The target is the phosphonate C-P lyase system protein PhnG from Phyllobacteriaceae, or possibly one domain of it: MDTAENQIAEDRRTRMALLSQASPKVFAKQWQQLGIDPEFEILRGPETGLVSLKGRIGGGGAPFPFGDATATRVSVRLVDNRVGHAMMLGRDTNRVTIAAVIDALCQNADDRKKIDSELLAPLEASILERDATRSAQTAATRVDFFTMVRGED

The starting design is an 88-residue minibinder: GKPEVYFVNLKFEKPPKYEDADELVSELETTFGYDIFVFPFSGFGPKVKELTLVVNSEEDKEKKLEEIEKIVEKFSKKNKIKVTIKIE

Modelled complex:
């Protein structure tokens, strides 16, 4: 069902995914360039723990474990009482805190529009460029690795 | 002042099917919007024996807990899985 509430939840998930996938360096640069410095307090966390990861291979097989990973989560409150939450793999407490602030900011339509255009769009472009570069580098590396493995016979 | 968030842990006596757990998560997210955050299944255990909810606002705590309990009880009856609710 594609209601307004479902769209809010899906947009929120998409935003979190983009923030998580962006490199920390690009994320910090784009956040700084946004030019806002909202006041906030931490309500809970940052706290780091272990989570189990699952994935699928072959487009329809049963999920299999990838292993355990470190994740950090945090909750913040803006001065206007908007409350935001975030979780990211890793121990980057500063980045996850900023992501929670972004989650709270995006509850206001004007703030969300600014964040979408000035932060998330550049981050998405950076991710697409990185992924295209990694695919080309991975292909080259696979050729070298494959040759090396066969030479050991 | 007042605490602004609290954690609600849902512990399933037996793991629900993924589709049923996903339906529960979707109902919670649709009902509460930004007042709730549910940690994603893919990041927190592949057999869903527990869910952690972060719930905003202590002022509405009792009302929100009652709504969470209703949604969880409906899930529990439909799927015949006992769910224990704990608040941190």
């Amino acid at each position: 069902m594609d209601t307004a509430e479902n769209q809010i939840a899906e947009d929120r998930r998409t935003r979190m995914a983009l923030l998580s996938q962006a490199s920390p360096k690009v994320f910090a640069k784009q956040w700084q360039q946004l030019g806002i410095d909202p006041e906030f307090e931490i309500l809970r966390g940052p706290e780091t723990g272990l989570v189990s990861l699952k994935g699928r291979i072959g487009g329809g097989g049963a999920p299999f474990p990838f292993g355990d990973a470190t994740a950090t989560r945090v909750s913040v409150r803006l001065v206007d009482n908007r409350v935001g939450h975030a979780m990211m793999l890793g121990r980057d407490t500063n980045r996850v805190t900023i992501a929670a602030v972004i989650d709270a900011l995006c509850q206001n339509a004007d703030d969300r529009k600014k964040i979408d255009s000035e932060l998330l769009a550049p981050l998405e472009a950076s991710i697409l460029e990185r992924d295209a570069t990694r695919s080309a580098q991975t292909a080259a590396t696979r050729v070298d690795f494959f040759t090396m493995v066969r030479g050991e016979d | 002042g007042k605490p602004e968030v609290y954690f609600v842990n849902l512990k399933f006596e037996k793991p629900p099917k993924y589709e049923d757990a996903d339906e529960l998560v979707s109902e919670l997210e649709t009902t509460f919007g930004y007042d709730i955050f549910v940690f994603p299944f893919s990041g927190f255990g592949p057999k869903v024996k527990e869910l952690t909810l972060v719930v905003n606002s202590e002022e509405d705590k009792e009302k929100k807990l009652e709504e969470i309990e209703k949604i969880v009880e409906k899930f529990s009856k439909k799927n015949k899985i006992k769910v224990t609710i704990k608040i941190e």

The site spans a helical stretch of the target, including R12, R13 and R15, and a strand surface carrying L43, R44, R73, H85 and M87. The binder's first helix and the following loop meet the helical stretch, while its strands lie mainly against the target's strands. All structures are computer models, and effects on binding are predicted from them, not measured. Each variant is built on the best design so far and compared with it; swaps are carried forward only where stated.

## Variant 1: E88A

With E88A, the binder's predicted hold on the target is essentially unchanged. E88, at the end of the binder's last strand, forms a salt bridge with target R44. Alanine makes no lasting contact and the pose shifts, so the bridge appears dispensable.

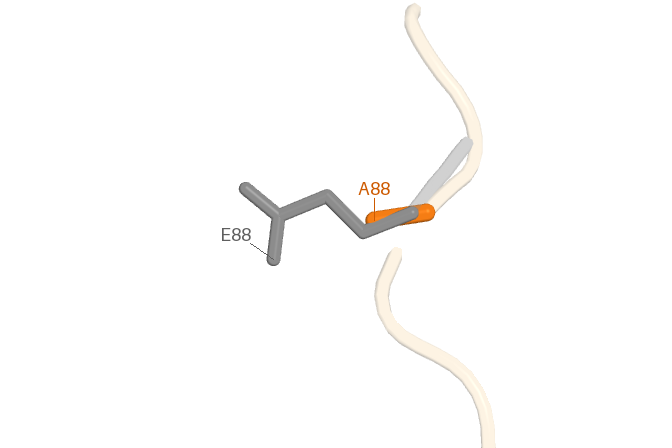
E88A with the old binder laid onto the new pose, old side chain gray and new orange; target residues, blue in close-ups, are too distant to be drawn. Here and below, any dashes link polar atoms that lie close in one sampled model; only those that persist from model to model count as bonds in the text.

## Variant 2: V5E + G43Q

V5E + G43Q appears unfavorable to predicted binding. Binder V5, on the first strand, rests against target L43, and binder G43, on the second, grazes target V51. The variant has no reliable docking. Either a charge beside leucine or added bulk at the glycine could be responsible.

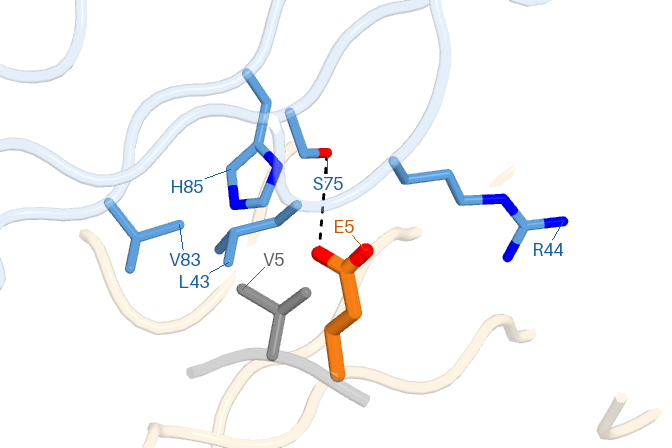
V5E with target L43, R44, S75, V83 and H85.

## Variant 3: I36K

I36K lowers predicted binding relative to the best design so far, and the binder's placement becomes uncertain. I36, on the binder's second strand, hydrogen-bonds to target R12 through its backbone, which lysine could also do. The contacts therefore leave the loss unexplained, although lysine may support the strand less well.

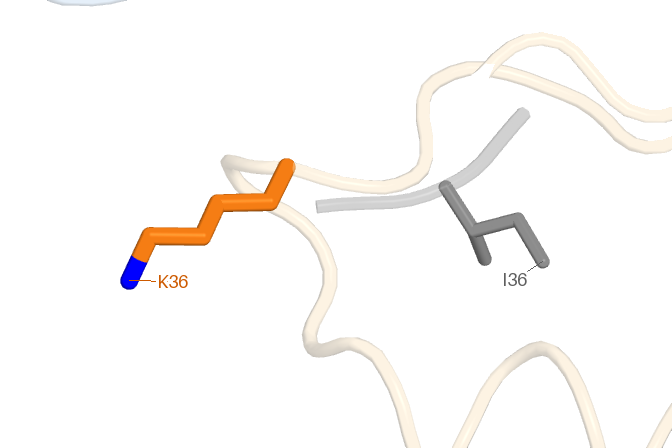
I36K with the variant laid onto the earlier design's pose; no target residue is close enough to be drawn.

## Variant 4: Y34F + F37S

With Y34F + F37S, the modelled hold loosens. The binder's loop residue Y34 lies against target I8, R12 and Q107 and hydrogen-bonds to R15, while binder F37, on the second strand, contacts target R12 and H85. The swaps remove a hydroxyl and an aromatic ring together, and no dependable pose emerges. Their effects cannot be separated here.

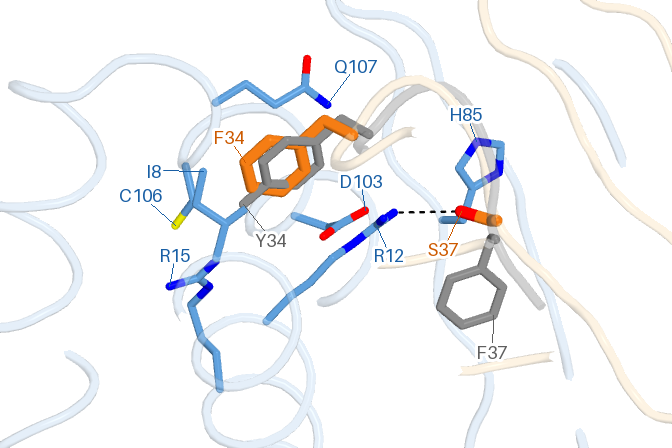
Y34F + F37S with target I8, R12, R15, H85, D103, C106 and Q107.

## Variant 5: Y34F + V54S

Y34F + V54S seems inconsequential for predicted binding. Binder F34 still meets target I8, R12 and Q107 but cannot hydrogen-bond to R15. On the binder's third strand, S54 only brushes target S75 and H85, where valine sat against H85, and the pose shifts. This tolerance suggests that F37S was the main problem in variant 4.

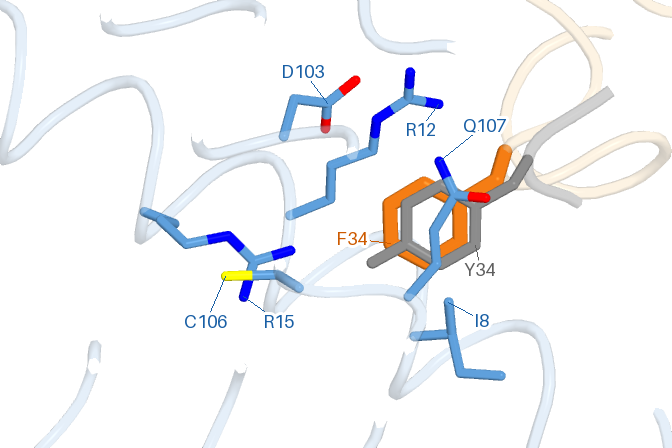
Y34F with target I8, R12, R15, D103, C106 and Q107.

## Variant 6: F37I + P46R

F37I + P46R brings predicted binding down, with no convincing arrangement of the complex. Isoleucine replaces the flat binder ring that meets target R12 and H85. Arginine replaces a binder loop proline that only skims target S52, adding charge and flexibility. Either swap could account for the decline.

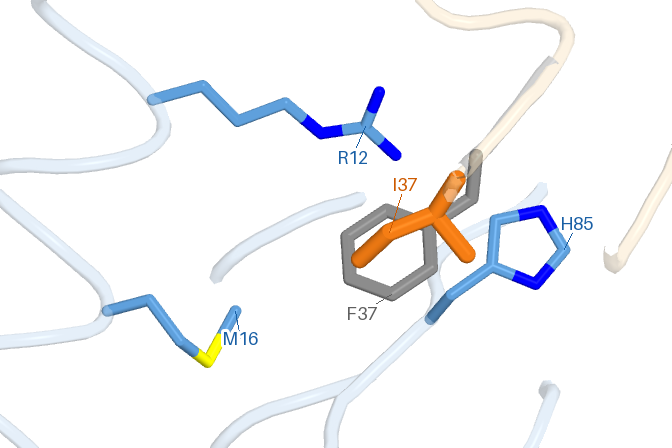
F37I with target R12, M16 and H85.

## Variant 7: V5K

With V5K, the predicted hold weakens, and the binder has no well-defined position. Binder V5 offers target L43 a compact nonpolar surface, whereas lysine is long and charged. Together with variant 2, this suggests that the spot suits neither charge, though only lysine is tested alone.

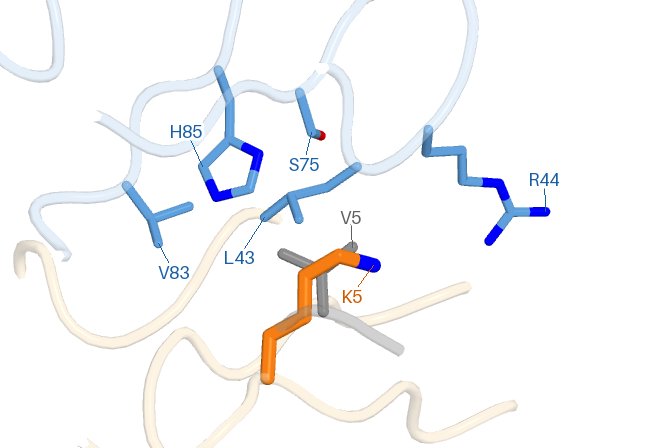
V5K with target L43, R44, S75, V83 and H85.

## Variant 8: F37V

On its own, F37V appears unfavorable to computed binding and leaves the docking unresolved. Valine is nonpolar and suits a strand, but lacks the reach and flat face that binder F37 presents to target R12 and H85. Hydrophobicity alone is probably insufficient here.

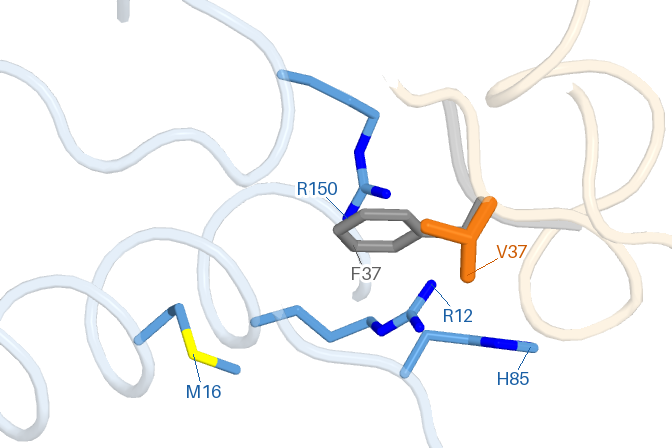
F37V with target R12, M16, H85 and R150.

## Variant 9: F39W

F39W raises predicted binding. On the binder's second strand, F39 lies against target R73 and M87; tryptophan keeps these contacts and extends to V51, A71 and T72. Binder P3 also gains contact with target V83, and binder F37 with target M87. The larger ring probably covers the strand surface more fully. The swap is carried forward.

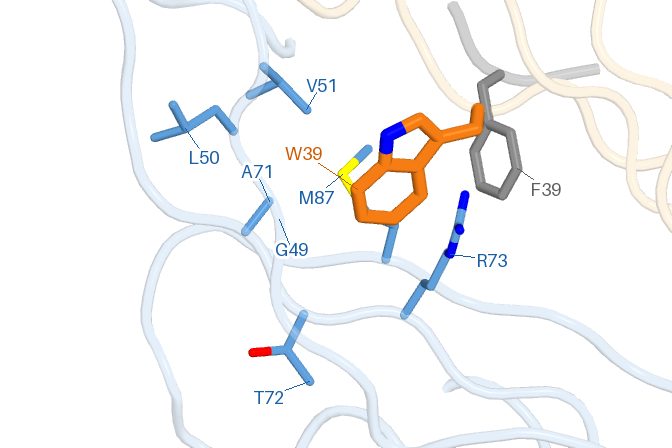
F39W with target G49, L50, V51, A71, T72, R73 and M87.

## Variant 10: F7Y + T30K

With F7Y + T30K, the modelled hold tightens greatly. On the binder's first strand, Y7 retains phenylalanine's contacts with target R44 and R73, reaches E47, and hydrogen-bonds to E47 and R73. On the binder's first helix, K30 gives up threonine's hydrogen bond to target N6 and only brushes T3, E5 and N6. Elsewhere, binder E4 forms a salt bridge with target R77, and binder E29 meets target A9.

The tyrosine hydroxyl plausibly suits its charged neighbors, but neither swap is tested alone. Both are carried forward.

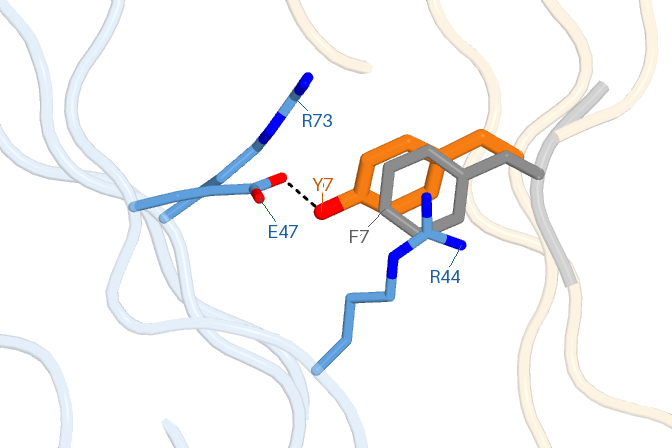
F7Y with target R44, E47 and R73.

## Variant 11: E29F

E29F appears strongly unfavorable to predicted binding. E29, on the binder's first helix, touches target A9 and forms a salt bridge with R13. Phenylalanine keeps A9 and reaches target F146 but cannot pair with the arginine. The pose shifts: binder F41 gains target V51, while binder Y18, F37 and E88 lose target K54, M87 and R44, respectively. The charge pair may help position the binder.

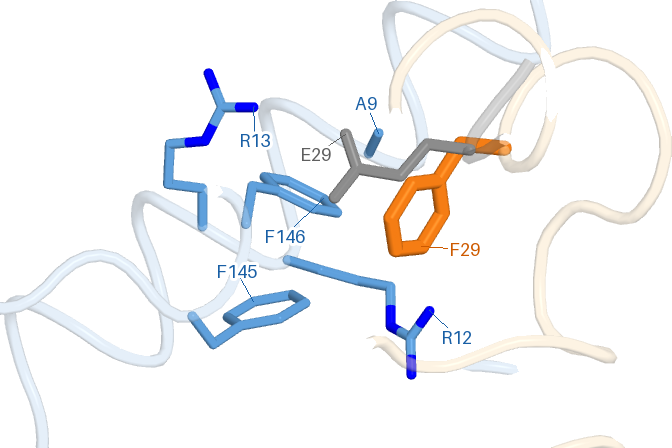
E29F with target A9, R12, R13, F145 and F146.

## Variant 12: F41A

F41A leaves predicted binding about level with the best design so far. F41, on the binder's second strand, makes a backbone-to-backbone hydrogen bond with target S52, whereas alanine only grazes V51 and S52. Neither the ring nor that bond seems essential in this pose.

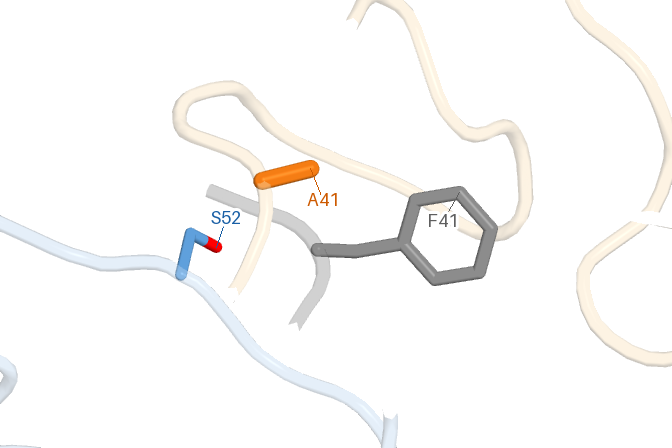
F41A with target S52.

## Variant 13: F37N + F44W

With F37N + F44W, the computed hold loosens. Binder F37 spans target H85, A86 and M87, but the smaller, polar asparagine keeps only H85. Further along that binder strand, W44 meets target L53 in place of L50 and D68, and binder W39 loses target V51. The decline fits the earlier position 37 variants, although F44W may contribute.

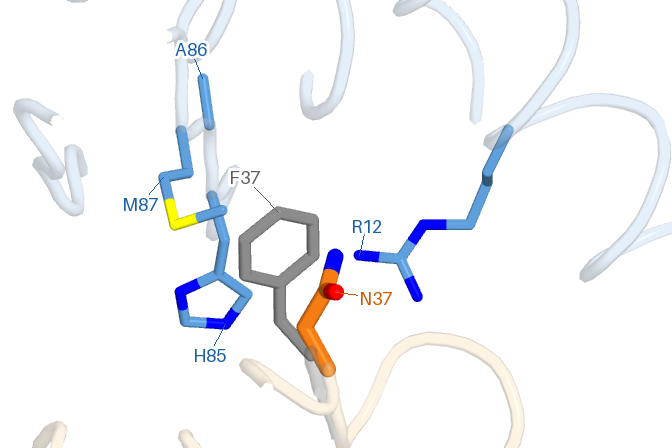
F37N with target R12, H85, A86 and M87.

## Variant 14: Y34F

Placed alone in the best design so far, Y34F seems unfavorable to predicted binding. Both binder rings contact target I8, R12 and Q107, so local contacts do not explain the decline. Elsewhere, binder Y7 loses its hydrogen bond to target R73, and binder F37 and W39 lose target M87 and V51, respectively. Given variant 5, the hydroxyl's value may depend on the surrounding design.

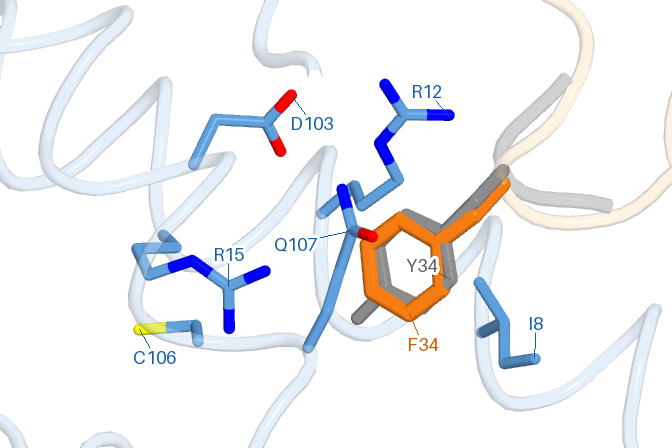
Y34F with target I8, R12, R15, D103, C106 and Q107.

## Variant 15: P40S

P40S raises predicted binding sharply. P40, on the binder's second strand, rests on target M87, whereas serine only skims R73, and the pose shifts. Binder V5 gains a backbone hydrogen bond to target R44, binder D22 a salt bridge with target R13, and binder Y34 a contact with target D103. In exchange, V5 leaves target S75, and binder Y7 loses its hydrogen bonds to target E47 and R73.

Serine's own contact does not explain the gain. Proline constrains the backbone and lacks an amide hydrogen, so its removal may let the strand settle into a better fit. The swap is carried forward.

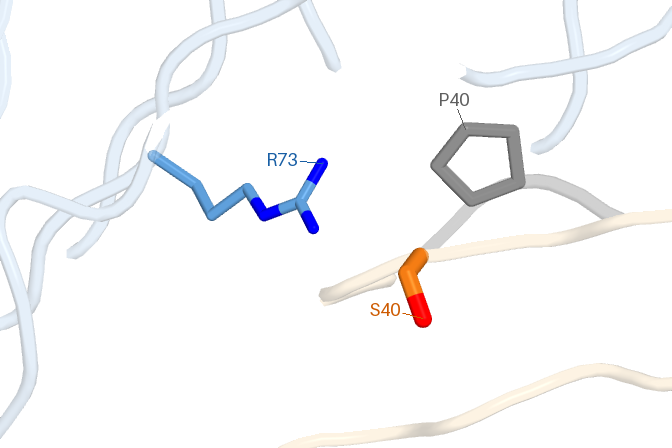
P40S with target R73, the old binder laid onto the new pose.

## Variant 16: F37E

With F37E, the predicted hold loosens greatly, and no credible pose remains. Binder F37 now contacts target R12, M16, H85, A86 and M87. Glutamate could in principle pair with R12, but probably cannot replace a broad ring among the methionines and histidine.

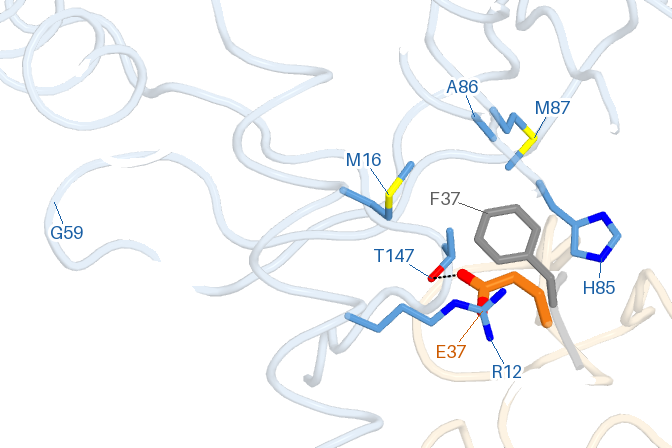
F37E with target R12, M16, G59, H85, A86, M87 and T147.

## Variant 17: Y34H

Y34H appears highly unfavorable to modelled binding. Binder Y34 contacts target I8, R12, D103 and Q107 and hydrogen-bonds to R15; histidine retains only Q107. The pose shifts, restoring some earlier contacts of binder V5 and Y7, while binder P3, K30 and F37 lose their links to target R77, N6 and M87, respectively. The smaller, more polar ring probably cannot span this patch.

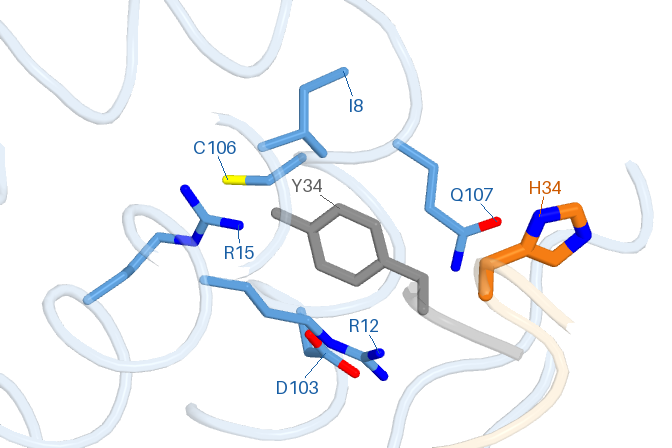
Y34H with target I8, R12, R15, D103, C106 and Q107.

## The final design and what the target favors

The best design overall carries F7Y + T30K + F39W + P40S and is predicted to bind far better than the start, with a confidently modelled interface: GKPEVYYVNLKFEKPPKYEDADELVSELEKTFGYDIFVWSFSGFGPKVKELTLVVNSEEDKEKKLEEIEKIVEKFSKKNKIKVTIKIE

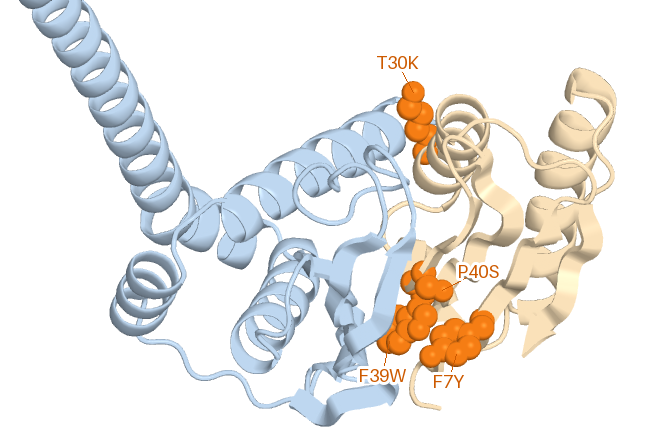
The whole final complex, target pale blue and binder pale orange, with side chains that differ from the start as orange spheres.

The predictions favor aromatic side chains on the binder's loop and second strand. Binder position 34 does best with tyrosine, spanning target I8, R12, D103 and Q107 and bonding to R15. Position 37 calls for phenylalanine against target R12, M16, H85, A86 and M87, since every variant replacing it fares worse. Position 39 prefers tryptophan, which finally lies against target R44, E47, R73 and V74 and hydrogen-bonds to E47.

Around these, the models favor a compact nonpolar binder residue at 5 beside target L43, an acidic one at 29 to pair with target R13, as binder D22 also does, and serine over proline at 40. Binder Y7 and K30 are supported only as a pair, and the hydrogen bonds Y7 first made are absent from the final pose. Binder positions 41, 54 and 88 tolerate smaller residues in the designs where they are tested.

The predictions argue against charge at binder positions 5 and 37, lysine at 36, a smaller ring at 34 or a smaller side chain at 37, and trading the salt bridge at 29 for hydrophobic bulk.